Client: The target is a bacterial ParE-like toxin domain-containing protein: MISRTTRTFWKHFDALPLVAQRQGIRAYALWRADPFHTSLHFKCVSDTHGVWSARIGLHWRALGTRDGDEVVWFWIGSHADYDRLL

The starting antibody Fv is: VH: EVQLVQSGAEVKKPGSSVKVSCKASGYTFKLYGHSWVRQAPGQGLEWMGVILLMLGETNYAQKFQGRVTITADESTSTAYMELSSLRSEDTAVYYCARVSIVELGDLDYWGQGTLVTVSS VL: NFMLTQPHSVSESPGKTVTISCTRSSGSIIGTRFQWYQQRPGSAPTTVIYENDERPSGVPDRFSGSIDSSSNSASLTISGLKTEDEADYYCQSNDWFTDHVVFGGGTKLTVL

Where do they meet?

Consultant: The site includes a helical stretch of the target from Val19 to Ala33, nearby His37 and Ser39, and a strand-and-loop patch from Arg55 to Trp60. Target residues have no prefix, while H: and L: mark the antibody's heavy and light chains, each numbered sequentially. All structures and outcomes here are computed predictions of the interface, not measurements.

Client: What does H:Y32F do?

Consultant: H:Tyr32 rests against His37. The variant scores below the start, which remains the parent sequence. It has no reliable pose, but since the edit removes only a hydroxyl, that group probably matters.

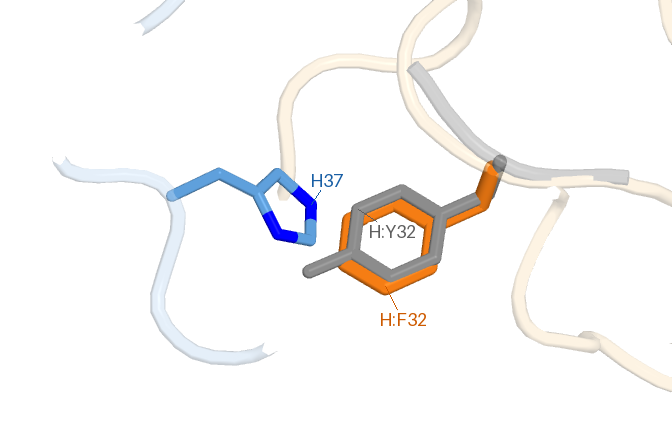
H:Y32F beside His37, with the old side chain gray, the new one orange and target residues blue. Each close-up shows one of several predicted models, with close polar atoms joined by dashes; the text counts only contacts that most of the models share.

Client: And L:R33Y?

Consultant: L:Arg33 lies against Leu58, and the edit is predicted to be neutral, so it is not kept. Tyrosine touches both Leu58 and His59, while H:Glu103 loses contact with Gln23. The gain and loss may offset each other.

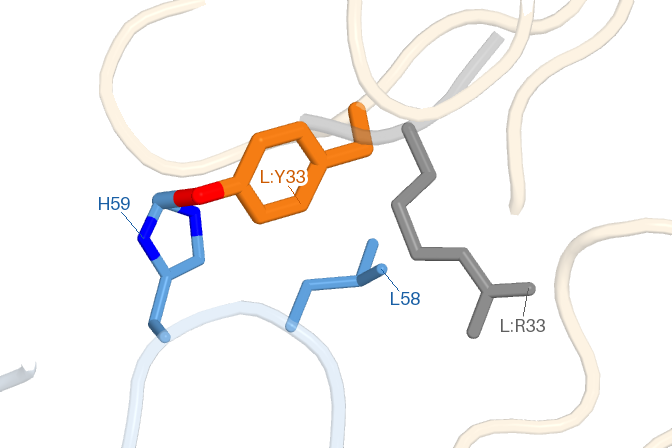
L:R33Y with target Leu58 and His59.

Client: What about H:L55D?

Consultant: H:Leu55 leans on Arg26. With aspartate there, the antibody is predicted to bind worse, and its placement is uncertain. An acid might seem a natural partner for arginine, but this position may need nonpolar contact with the arginine's long stem.

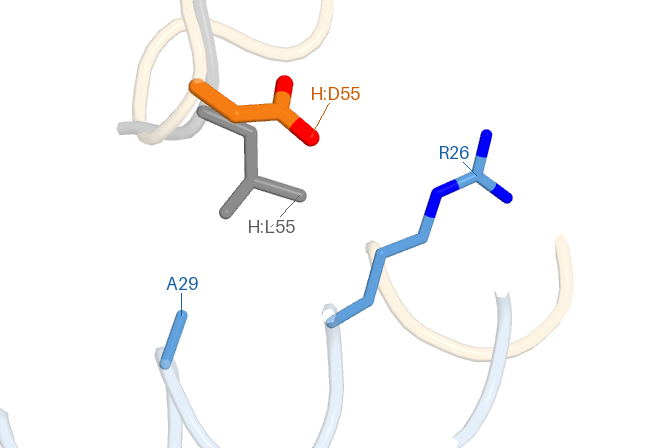
H:L55D with target Arg26 and Ala29.

Client: How do H:E103L and H:L104E fare together?

Consultant: H:Glu103 touches Gln23 and Gly57 and hydrogen-bonds to the Leu58 backbone, while H:Leu104 only grazes Arg26. The modelled interaction gets weaker, and no dependable pose emerges. Leucine's side chain cannot make that hydrogen bond, though either edit could be responsible.

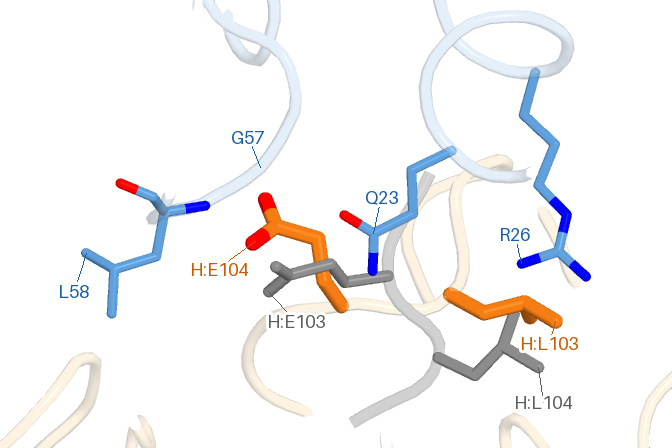
H:E103L and H:L104E laid onto the parent's pose, with Gln23, Arg26, Gly57 and Leu58.

Client: What happens with L:W96Y?

Consultant: L:Trp96 sits against Val19. This variant scores above the parent sequence and takes its place. Tyrosine keeps the Val19 contact, the L:Gly31 backbone gains a hydrogen bond to His59, and H:Glu103 lets go of Gln23. The smaller ring may let the light-chain loops settle more favorably.

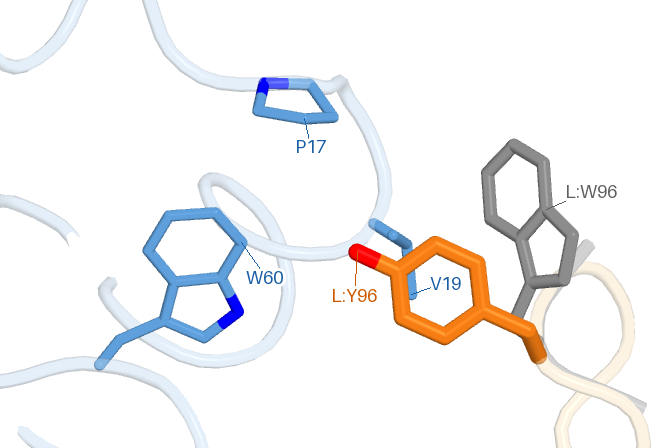
L:W96Y with target Pro17, Val19 and Trp60.

Client: And next door, L:F97S?

Consultant: L:Phe97 hydrogen-bonds to Arg22 through its backbone. The edit is predicted to be strongly deleterious, and the complex cannot be modelled with confidence. Serine has the same backbone, so the ring presumably adds packing or holds the loop in shape.

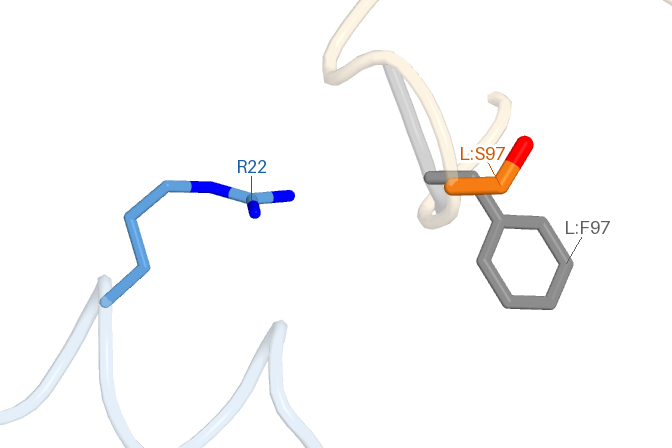
L:F97S with target Arg22.

Client: What about L:G31Y with L:E51L?

Consultant: L:Gly31 has that backbone bond to His59, and L:Glu51 forms a salt bridge with Arg55 and touches Leu58. The pair scores far below the parent sequence. Neither new residue holds a consistent contact with the target. The lost charge pair, the added bulk or both could explain it.

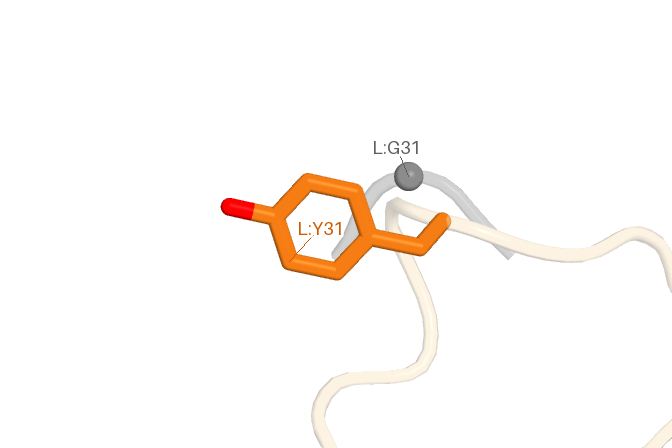
L:G31Y, with the old binder laid onto the new pose and no target residue near enough to draw.

Client: How does H:L31H do?

Consultant: In the parent sequence, H:Leu31 touches Leu30, Asp34 and His37. The variant is predicted to bind worse. Histidine still reaches Leu30 and His37 and trades Asp34 for Ala33, so the contacts alone explain little. A polar ring may suit Leu30 less well than leucine does.

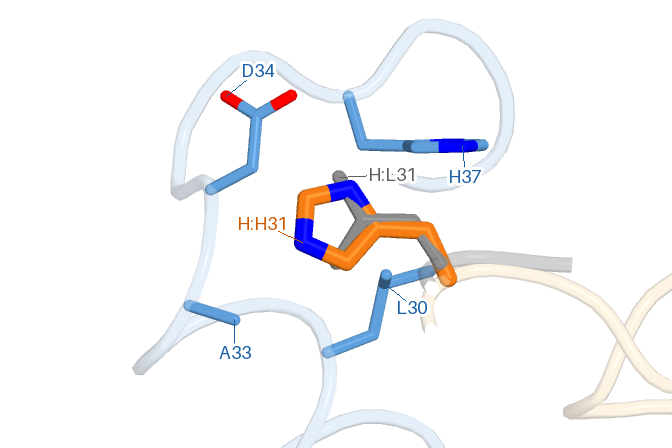
H:L31H with target Leu30, Ala33, Asp34 and His37.

Client: And L:D99W?

Consultant: L:Asp99 forms salt bridges with both Arg22 and Arg26. The modelled interaction gets much weaker. There is no trustworthy pose to inspect, but a bulky, uncharged ring cannot balance two positive charges, which is the likely cost.

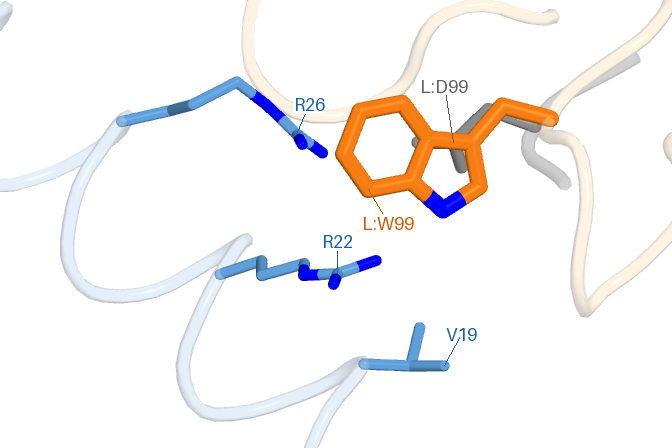
L:D99W with target Val19, Arg22 and Arg26.

Client: What does L:R33S do?

Consultant: L:Arg33 still lies against Leu58. The edit is predicted to be beneficial and joins L:W96Y in the parent sequence. Serine only brushes Leu58 and His59, but the neighboring L:Thr32 backbone gains a hydrogen bond to His59. Since bulky arginine and tyrosine score alike, a small residue may give the backbone room to approach.

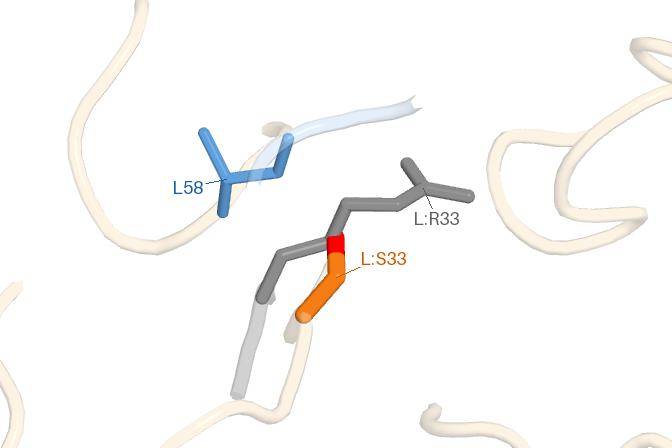
L:R33S with target Leu58.

Client: What about H:E57R?

Consultant: H:Glu57 makes a salt bridge with Arg26. Reversing its charge is predicted to be harmful. The new arginine sits close to Arg26, so repulsion probably replaces attraction.

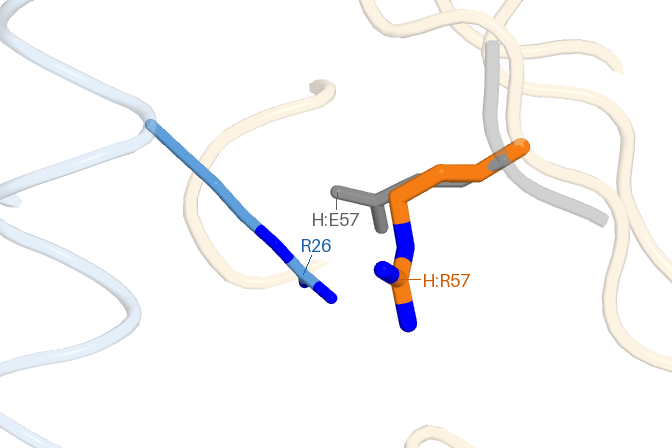
H:E57R with target Arg26.

Client: And H:Y32L combined with H:V102D?

Consultant: H:Tyr32 now hydrogen-bonds to His37 as well as resting on it, and H:Val102 nestles among Gln23, Ala27 and Ile56. The variant is predicted to bind far worse, with no reliable placement. Leucine cannot supply the tyrosine's hydrogen bond, and aspartate would put a charge in a largely nonpolar spot, but their effects cannot be separated.

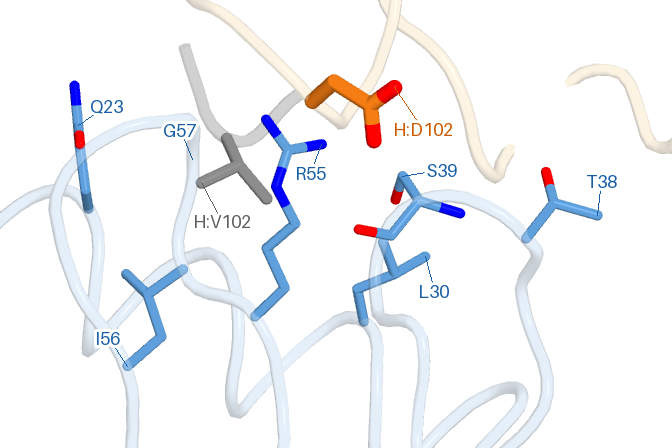
H:V102D laid onto the parent's pose, with target residues including Gln23, Leu30 and Ile56.

Client: How does H:L55Q fare?

Consultant: H:Leu55 still leans on Arg26, and the variant scores far below the parent sequence. Glutamine makes only glancing contact with Arg26 and Ala29. Together with the aspartate result, this suggests a need for hydrophobic packing here.

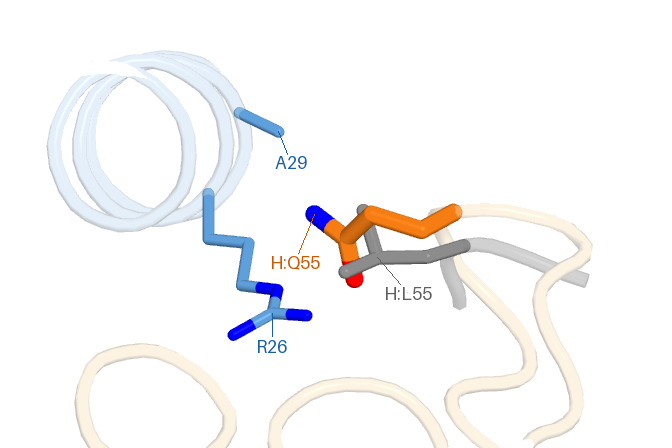
H:L55Q with target Arg26 and Ala29.

Client: What about H:L104D?

Consultant: H:Leu104 only skims Arg26. The edit is predicted to be very harmful. Aspartate finds no lasting partner on the target, H:Val102 loses Gln23, and L:Thr32 loses its bond to His59. The leucine may support the arrangement of the loops despite making little contact itself.

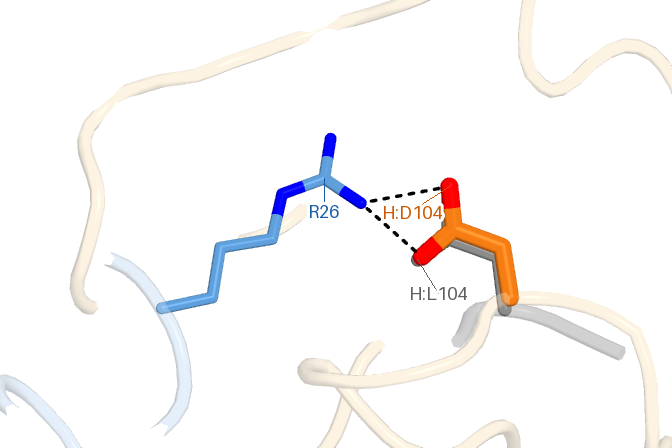
H:L104D with target Arg26.

Client: And H:S100D with L:G31Q?

Consultant: H:Ser100 has no stable target contact, while the L:Gly31 backbone bonds to His59. The modelled interaction gets stronger, and both edits enter the parent sequence. H:Asp100 hydrogen-bonds to Ser39, whereas L:Gln31 gives up the glycine's bond and only brushes His59 and Trp60. Backbone hydrogen bonds are also gained from H:Val102 to Arg26, L:Ile30 to His59 and L:Phe97 to Arg22, the last seen in an earlier parent too. This wider network probably helps, but neither edit can be credited alone.

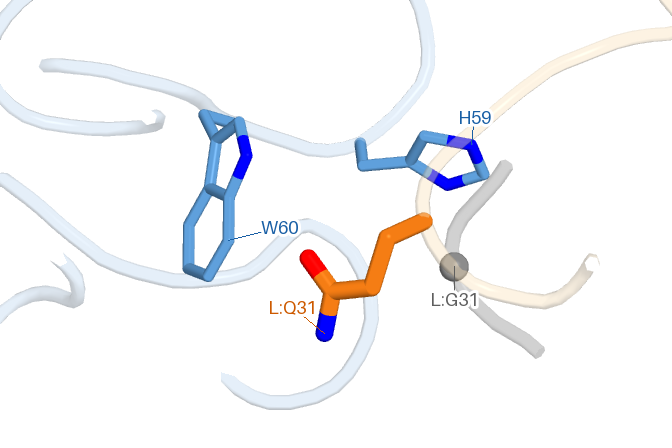
L:G31Q with target His59 and Trp60.

Client: Which variant ranks highest overall?

Consultant: The one carrying H:S100D, L:G31Q, L:R33S and L:W96Y. It scores far above the start, and its interface is predicted with confidence. Its sequence is: VH: EVQLVQSGAEVKKPGSSVKVSCKASGYTFKLYGHSWVRQAPGQGLEWMGVILLMLGETNYAQKFQGRVTITADESTSTAYMELSSLRSEDTAVYYCARVDIVELGDLDYWGQGTLVTVSS VL: NFMLTQPHSVSESPGKTVTISCTRSSGSIIQTSFQWYQQRPGSAPTTVIYENDERPSGVPDRFSGSIDSSSNSASLTISGLKTEDEADYYCQSNDYFTDHVVFGGGTKLTVL

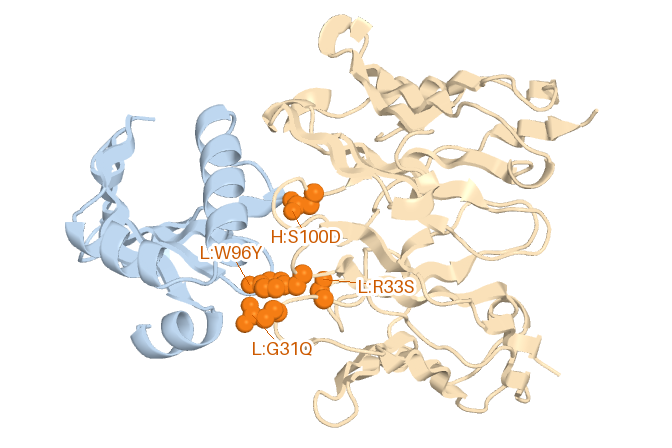
The whole final complex, with the target pale blue, the binder pale orange and side chains that differ from the start as orange spheres.

Client: So what does this target want from a binder?

Consultant: The predictions favor acids facing its arginines: L:Asp99 at Arg22 and Arg26, H:Glu57 at Arg26, and probably L:Glu51 at Arg55. They also favor nonpolar packing along the helical stretch, from H:Leu31 on Leu30 and H:Leu55 on Arg26. H:Met54, H:Ile101 and H:Val102 extend that surface, though no variant isolates their contributions.

Aromatic rings suit three positions: H:Tyr32 with its hydroxyl at His37, and L:Tyr96 and L:Phe97 by Val19. Small L:Ser33 is preferred, apparently because it lets the nearby backbone bond to His59. H:Asp100 and H:Glu103 add hydrogen bonds to Ser39 and the Leu58 backbone, although their value rests on paired edits.

The predictions argue against removing or reversing the salt-bridging acids, stripping the ring from L:Phe97, or making H:Leu31, H:Leu55 or H:Leu104 polar. Nearness to Arg26 is not reason enough for an acid: at H:Leu55 and H:Leu104, leucine is favored over aspartate.